# Side-chain replacements in a minibinder against a DUF2853 protein

The target was a bacterial DUF2853 domain-containing protein.

Target sequence: MSKFDEKVAAYKANMEKLGIAYDADKLVICTKACGPSIYNKDGETVSGSDQTELDRVKNNYLIKKLGLTESDDLDGIINHAIETMGKSNRNKYRAIFYYICSEKVGKFPA

Starting binder sequence: SNEELVEEGLKIYRKMLREEGGMTKKSIDELIKLLRKYIKEKGIKFKKMSEKEYIKKINELAFQVQ

The predicted pose of the binder on its target:
């Protein structure tokens, strides 16, 4: 079982713990979209209270990878993900954060 | 040449990793070095591509070298 497969398995378990229904292939897509930072503890999570990290999700995922623009409700999409994962959740995995954003807007990276 | 295309792709990928955050400069440099070695050892050929296509291709390779 590869390191990548171990990460995907951990993210599946976390989504199930959170009670979030998901498509496994779409979760793999979102995990790959995070890049190799998934192997770094700080790089694999998003702090819901750190605006710099939230701006990076907005710019690097919503805009650059999903093709959204300022005309989209970018802040609303981000807030939806924070609320879905739980404001007090200290293990907001970035792959899952990306997944929730993508399902909200119906767009996944190609 | 293939080497020029590979270096173009690696430069683009390195820039993307720096902009994403979540990896130290040292970790990024080490990964780029591993990718370059892997591409050469496996004889992987690059074609001229868009930045998005370079990032996607190299990202898949990054998961293979780690």
């Amino acid at each position: 079982m590869s390191k990548f497969d171990e990460k995907v398995a951990a993210y599946k378990a976390n989504m199930e713990k959170l009670g979030i229904a998901y498509d496994a292939d779409k979760l793999v897509i979102c995990t790959k979209a995070c890049g190799p930072s998934i192997y770094n503890k700080d790089g694999e999570t998003v702090s819901g209270s750190d605006q710099t990290e939230l701006d990076r999700v907005k710019n690097n995922y919503l805009i650059k990878k999903l093709g959204l623009t300022e005309s989209d409700d970018l802040d609303g999409i981000i807030n939806h993900a924070i609320e879905t994962m739980g404001k007090s959740n200290r293990n907001k995995y970035r792959a899952i954060f990306y997944y929730i954003c993508s399902e909200k807007v119906g767009k996944f990276p190609a | 040449s293939n080497e020029e295309l590979v270096e173009e792709g690696l430069k683009i990928y390195r820039k993307m990793l720096r902009e994403e955050g979540g990896m130290t400069k040292k970790s990024i440099d080490e990964l780029i070095k591993l990718l370059r070695k892997y591409i050469k050892e496996k004889g992987i050929k690059f074609k001229k591509m868009s930045e998005k296509e370079y990032i996607k291709k190299i990202n898949e390779l990054a998961f293979q070298v780690q």

All structures and binding outcomes described here were computed predictions, and none was measured experimentally.

## 1. Design E20R

Predicted affinity was plainly compromised by E20R. In the binder's first helix, Glu20 had packed against target Asn60 and formed a salt bridge with target Lys65. With arginine, the binder could not be placed reliably, possibly because the longer, positive side chain fitted poorly beside that lysine.

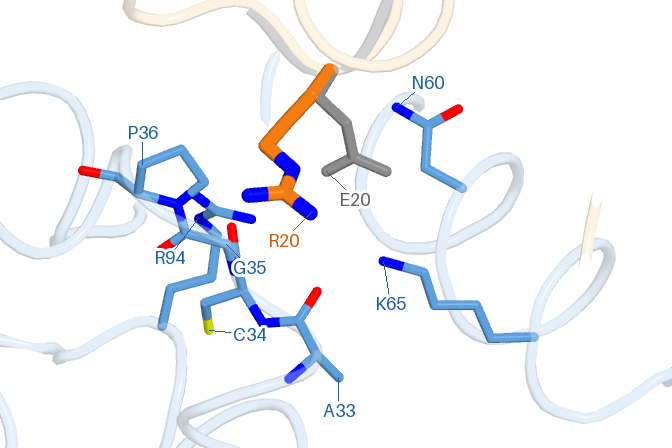
E20R overlaid on the earlier pose near target Asn60 and Lys65, with the old side chain gray, the new one orange and target residues blue. Here and below, any dashes link polar atoms that lie close in one sampled model; the text follows the consensus of the predictions, so the two can differ.

## 2. Design G22L

The binder with G22L was predicted to outbind the running best by a wide margin. Gly22, in the loop after the first helix, had only grazed target Ser37, Asn40 and Gly43. Leucine packed against target Ser37 and Arg94, and the backbone of binder Glu20 gained a hydrogen bond to target Asn60. The nonpolar side chain probably filled space that glycine had left empty. G22L was carried forward.

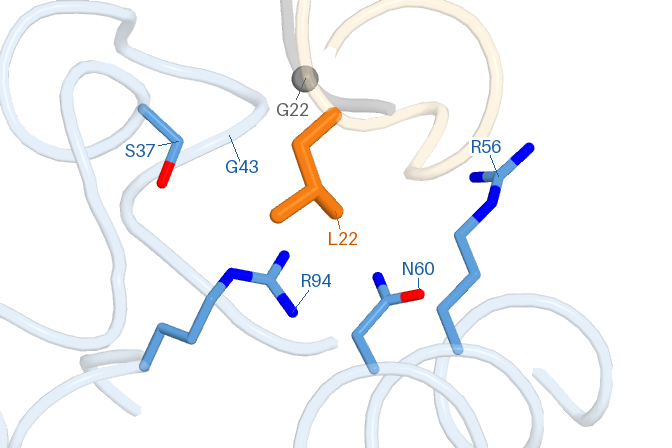
G22L with target Ser37, Gly43 and Arg94.

## 3. Design M23Y

Checked in silico, M23Y looked like a clear upgrade and was retained. In the same binder loop, tyrosine kept methionine's packing on target Pro36 and Ser37 and added a hydrogen bond to the Ser37 backbone. Binder Leu22 lost its packing on Ser37 but gained a backbone hydrogen bond to target Asn40. Aromatic rings pack well against proline, which may have helped.

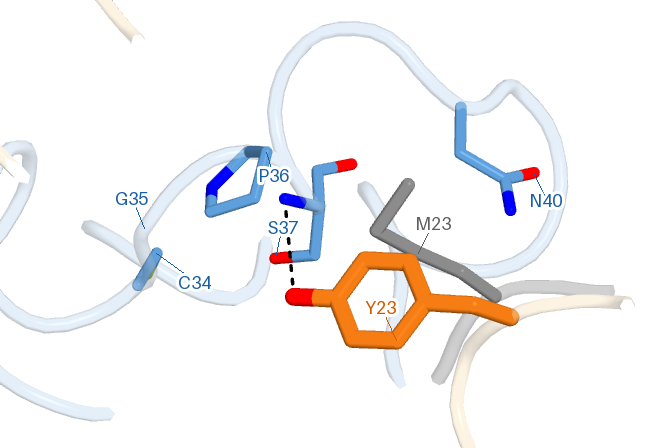
M23Y with target Pro36, Ser37 and Asn40.

## 4. Design E60R

For E60R, predicted binding worsened greatly. Glu60, in the binder's third helix, had packed against target Lys32 and formed a salt bridge with it, whereas arginine made no stable target contact. An attractive charge pair had probably become a repulsive one.

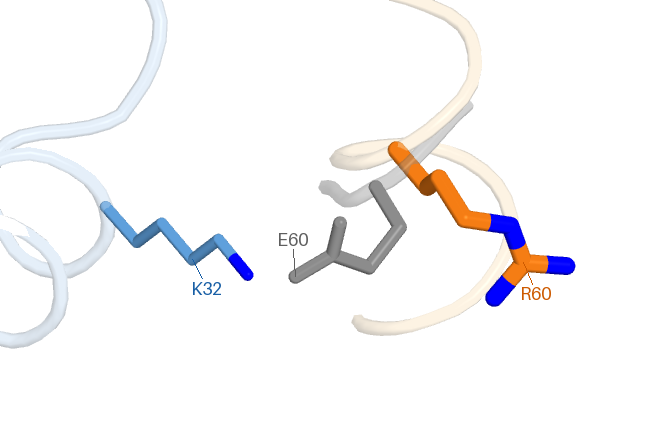
E60R with target Lys32.

## 5. Design G21E+T24S+A62T

With G21E+T24S+A62T applied, predicted binding was plainly enhanced. In the binder loop, Glu21 kept glycine's backbone hydrogen bond to target Arg56 and added packing and a salt bridge with it. Position 24 made no persistent contact as threonine or serine. In the third helix, Thr62 packed on target Pro36, where alanine had had no steady contact. A hydrogen bond from binder Lys56 to the backbone of target Ala110, seen in the starting design, also returned. The replacements were carried forward together, and none could be credited individually.

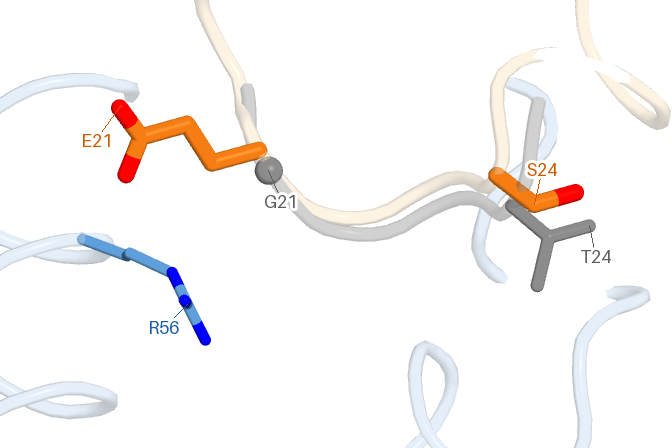
G21E+T24S with target Arg56.

## 6. Design Y23D

Y23D sent predicted binding sharply down, and no dependable pose emerged. Binder Tyr23 had covered target Pro36 and Ser37 and hydrogen-bonded to the Ser37 backbone. Short, charged aspartate presumably could not supply the packing that both methionine and tyrosine had provided.

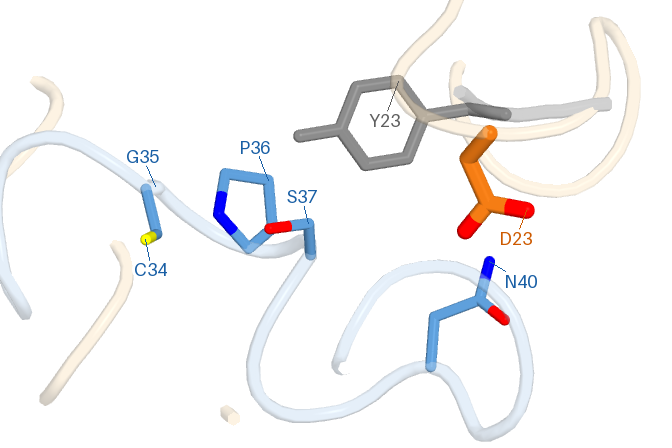
Y23D overlaid on the earlier pose near target Pro36, Ser37 and Asn40.

## 7. Design L22E

Predicted affinity was severely compromised by L22E. Binder Leu22 had packed on target Arg94 while its backbone bonded to target Asn40; with glutamate, the binder's placement became uncertain. Although an acid could in principle pair with arginine, this site appeared to favor nonpolar packing.

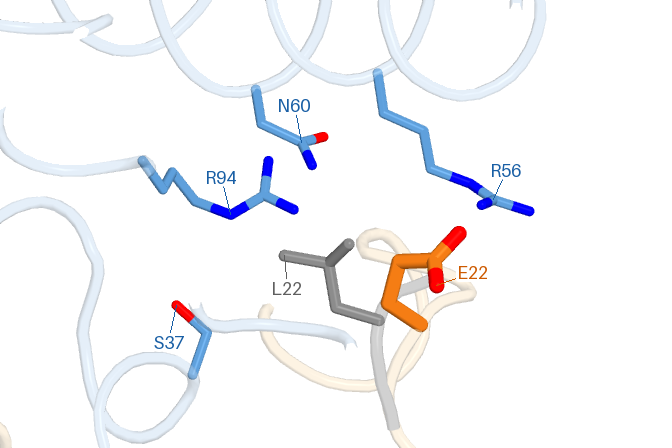
L22E overlaid on the earlier pose near target Ser37, Arg56 and Arg94.

## 8. Design F63E

The binder with F63E was predicted to fall far short of the running best. Phe63, in the third helix, had packed against target Phe4, Lys32, Gly35, Ile38 and Tyr39, of which glutamate retained only Phe4. Binder Asn59 and Glu60 also lost their hydrogen bond and salt bridge to target Lys32, and binder Lys56 lost its bond to target Ala110. This suggested that the ring anchored the helix in a largely hydrophobic site unsuited to a carboxylate.

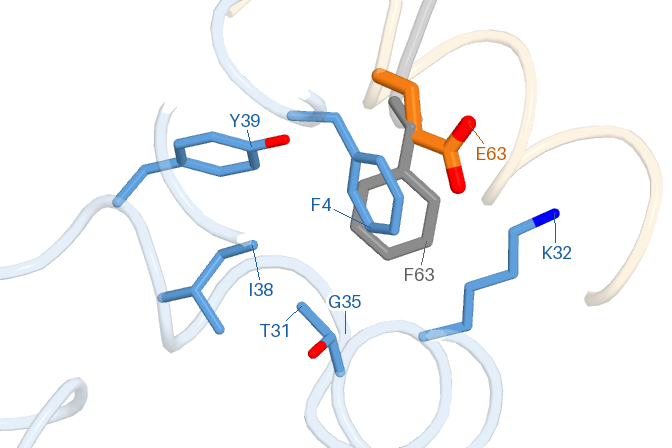
F63E with target Phe4, Lys32, Gly35, Ile38 and Tyr39.

## 9. Design Q66M

In silico, Q66M made little difference. At the binder's C-terminus, methionine kept glutamine's packing on target Tyr39 and also reached target Pro36. The extra contact brought no evident benefit, perhaps because chain ends tend to be mobile. Gln66 was retained.

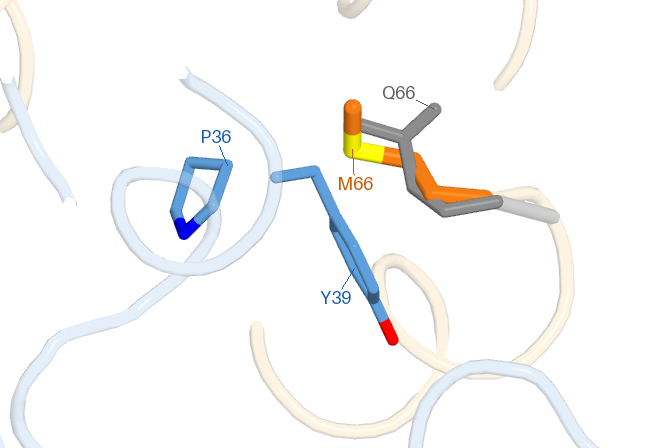
Q66M with target Pro36 and Tyr39.

## 10. Design K56Y

In the case of K56Y, predicted binding held roughly steady. Lys56, in the binder's third helix, had hydrogen-bonded to the backbone of the target's terminal Ala110, which tyrosine merely brushed. That bond therefore seemed to contribute little, and the running best was unchanged.

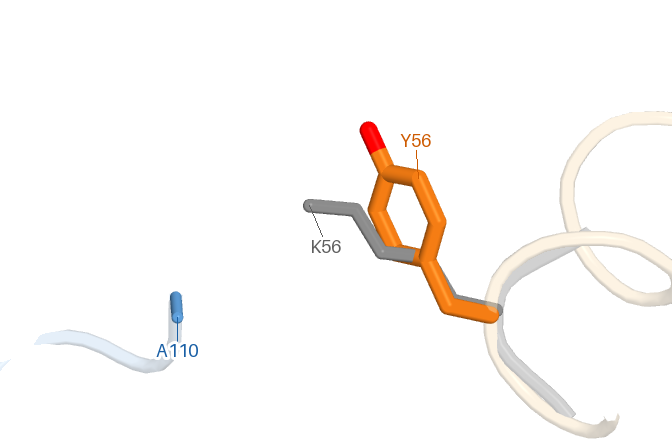
K56Y with target Ala110.

## 11. Design L22Q

With L22Q applied, modelled binding was greatly reduced. Glutamine hydrogen-bonded to target Asn60 in place of leucine's contacts with target Asn40 and Arg94. Binder Glu21 lost its packing and salt bridge with target Arg56, and binder Glu19 lost its salt bridge with target Lys64. Because neutral glutamine fared poorly, as glutamate had, the likely problem was the loss of leucine's nonpolar shape rather than charge alone.

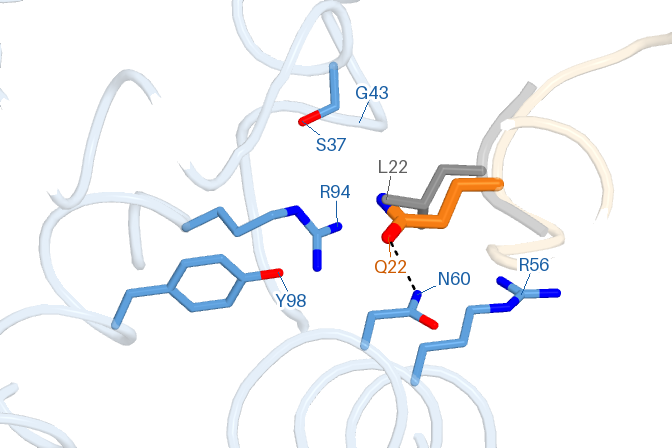
L22Q with target Arg56, Asn60 and Arg94.

## 12. Design K56I+N59E+F63T

K56I+N59E+F63T lowered predicted binding steeply and left no credible pose. These third-helix replacements removed the binder side chains that had bonded to the backbones of target Ala110 and Lys32, along with the ring packed among target Phe4, Ile38 and Tyr39. Loss of the ring was a plausible cause given F63E, but the effects could not be separated.

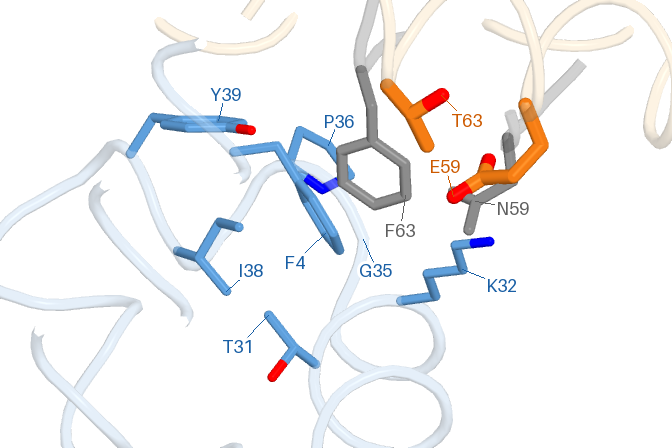
N59E+F63T with target Phe4, Lys32, Ile38 and Tyr39.

## 13. Design L17M+Y23I+L31M

Predicted affinity for L17M+Y23I+L31M was heavily compromised. All the original binder residues had packed on target Pro36. Met17, in the first helix, still did so, but Met31, in the second, made only glancing contact. Ile23 packed on target Pro36, Ser37 and Asn40 without tyrosine's hydrogen bond.

The hydrogen bonds from binder Glu21 to target Arg56 and from binder Lys56 to target Ala110 disappeared. Meanwhile, binder Glu20 regained its salt bridge with target Lys65, and binder Leu22 and Gln66 packed on target Ser37 and Lys3, respectively. These mixed changes did not clearly explain so large a decline or implicate any one replacement.

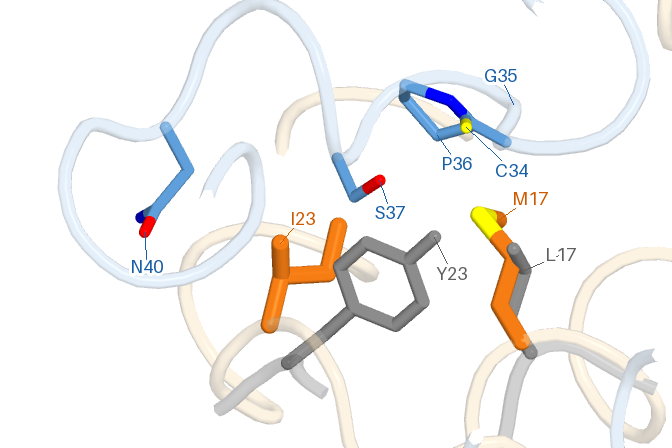
L17M+Y23I with target Pro36, Ser37 and Asn40.

## 14. Design E20Y

The binder with E20Y was predicted to underperform the running best badly, and its pose was unresolved. Binder Glu20 had packed on target Asn60 and bonded to it through the backbone. Its salt bridge with target Lys65 was absent from the running best, so losing that pairing was an unlikely explanation. Tyrosine, like arginine, may have been too large for the site.

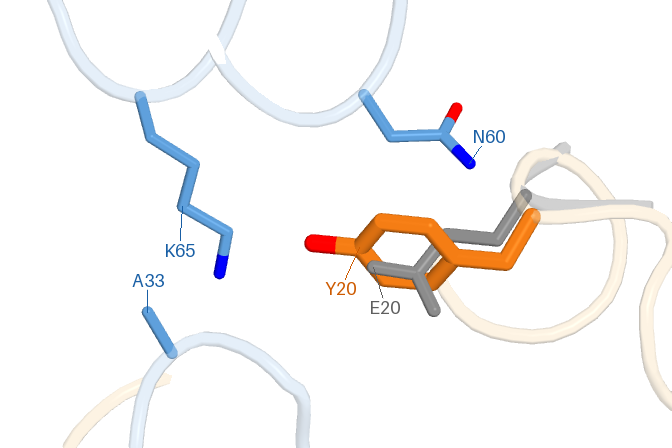
E20Y overlaid on the earlier pose near target Ala33, Asn60 and Lys65.

## 15. Design L31I

Evaluated in silico, L31I looked about neutral and was not adopted. Isoleucine preserved leucine's packing from the binder's second helix onto target Pro36, consistent with their similar size and hydrophobicity. Binder Thr62 lost contact with that proline and binder Lys56 lost its bond to target Ala110, both without apparent cost.

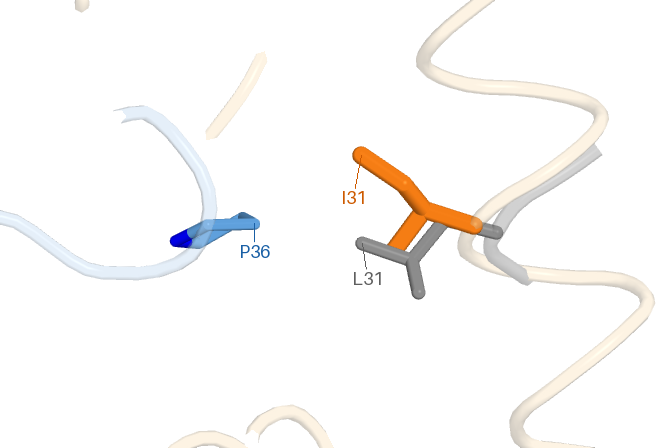
L31I with target Pro36.

## 16. Design E60Y

For E60Y, predicted binding plainly worsened. Tyrosine kept neither the packing nor the salt bridge between binder Glu60 and target Lys32, and binder Lys56 lost its bond to target Ala110. The penalty was milder than with arginine, as might be expected if a neutral residue removed the attraction without adding repulsion.

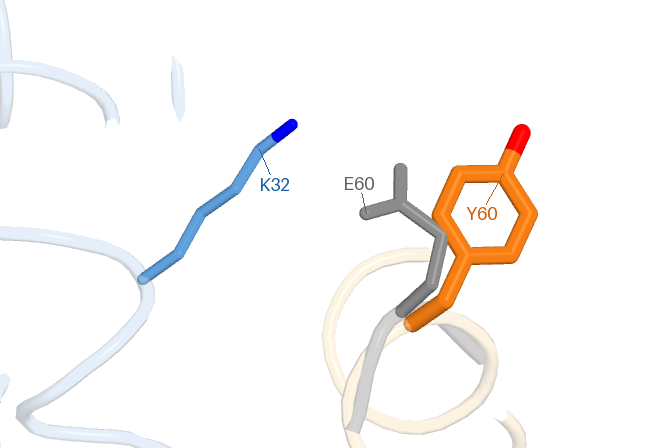
E60Y with target Lys32.

## 17. Design L22G+N59H+F63K

With L22G+N59H+F63K applied, predicted binding was drastically reduced, and the binder could not be positioned with confidence. Gly22 undid an earlier gain by removing the side chain that had packed on target Arg94. His59 replaced the asparagine bonded to the target Lys32 backbone, and Lys63 substituted a charge for the ring beside target Phe4 and Tyr39. The loop and third helix had probably both been weakened, in unknown proportions.

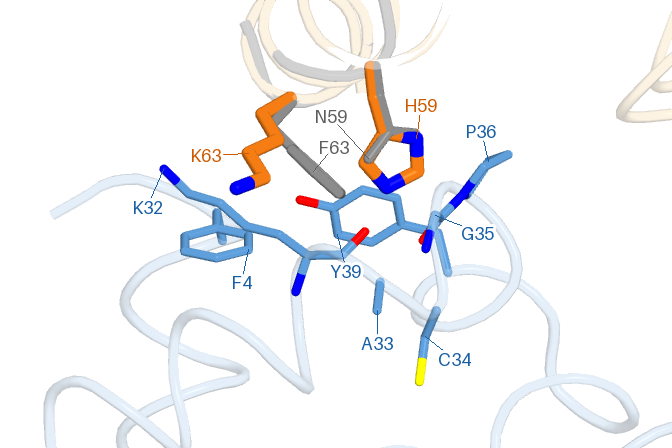
N59H+F63K overlaid on the earlier pose near target Phe4, Lys32 and Tyr39.

## 18. Design L22E+N59W+F63I

L22E+N59W+F63I brought predicted binding far down, again without a trustworthy pose. Bulky tryptophan replaced the binder asparagine bonded to target Lys32, and isoleucine offered less surface than phenylalanine to target Phe4, Ile38 and Tyr39. However, L22E alone had already caused a large decline, so this design did not show whether the other replacements were tolerable.

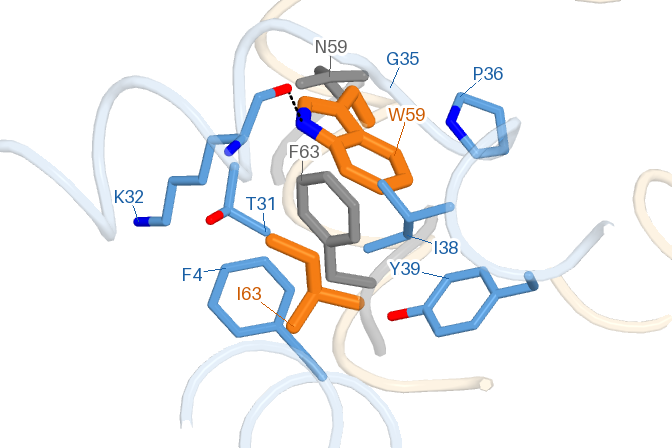
N59W+F63I with target Phe4, Lys32, Ile38 and Tyr39.

## The best design and what the predictions favored

The best design overall was design 5, which carried G21E+G22L+M23Y+T24S+A62T relative to the start. It was predicted to bind far better than the starting binder, with a confidently modelled interface.

Final binder sequence: SNEELVEEGLKIYRKMLREEELYSKKSIDELIKLLRKYIKEKGIKFKKMSEKEYIKKINELTFQVQ

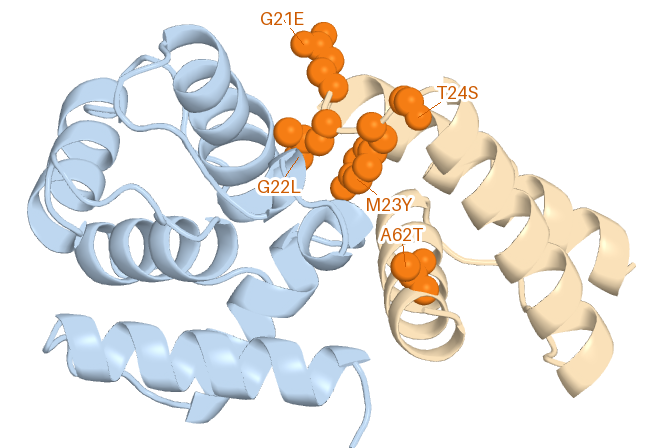
The final complex, with the target pale blue, the binder pale orange and side chains that differ from the start as orange spheres.

The predictions favored an interface carried by the binder's first loop and third helix. In and beside the loop, they preferred nonpolar leucine at position 22 against target Arg94, hydrogen-bonding tyrosine at 23 over target Pro36 and Ser37, and glutamate at 20 against target Asn60. In the helix, they favored phenylalanine at 63 among target Phe4, Ile38 and Tyr39, and an acidic residue at 60 opposite target Lys32.

Binder Glu21 paired with target Arg56, and binder Thr62 joined Leu17 and Leu31 around target Pro36, but the individual value of Glu21 and Thr62 was not established. Nor was that of binder Asn59, which was only replaced in combination. Binder positions 31, 56 and 66 each tolerated the replacement tested alone there.

The predictions argued against glycine or polar side chains at binder position 22, acids at 23 or 63, larger residues at 20, and loss or reversal of the negative charge at 60.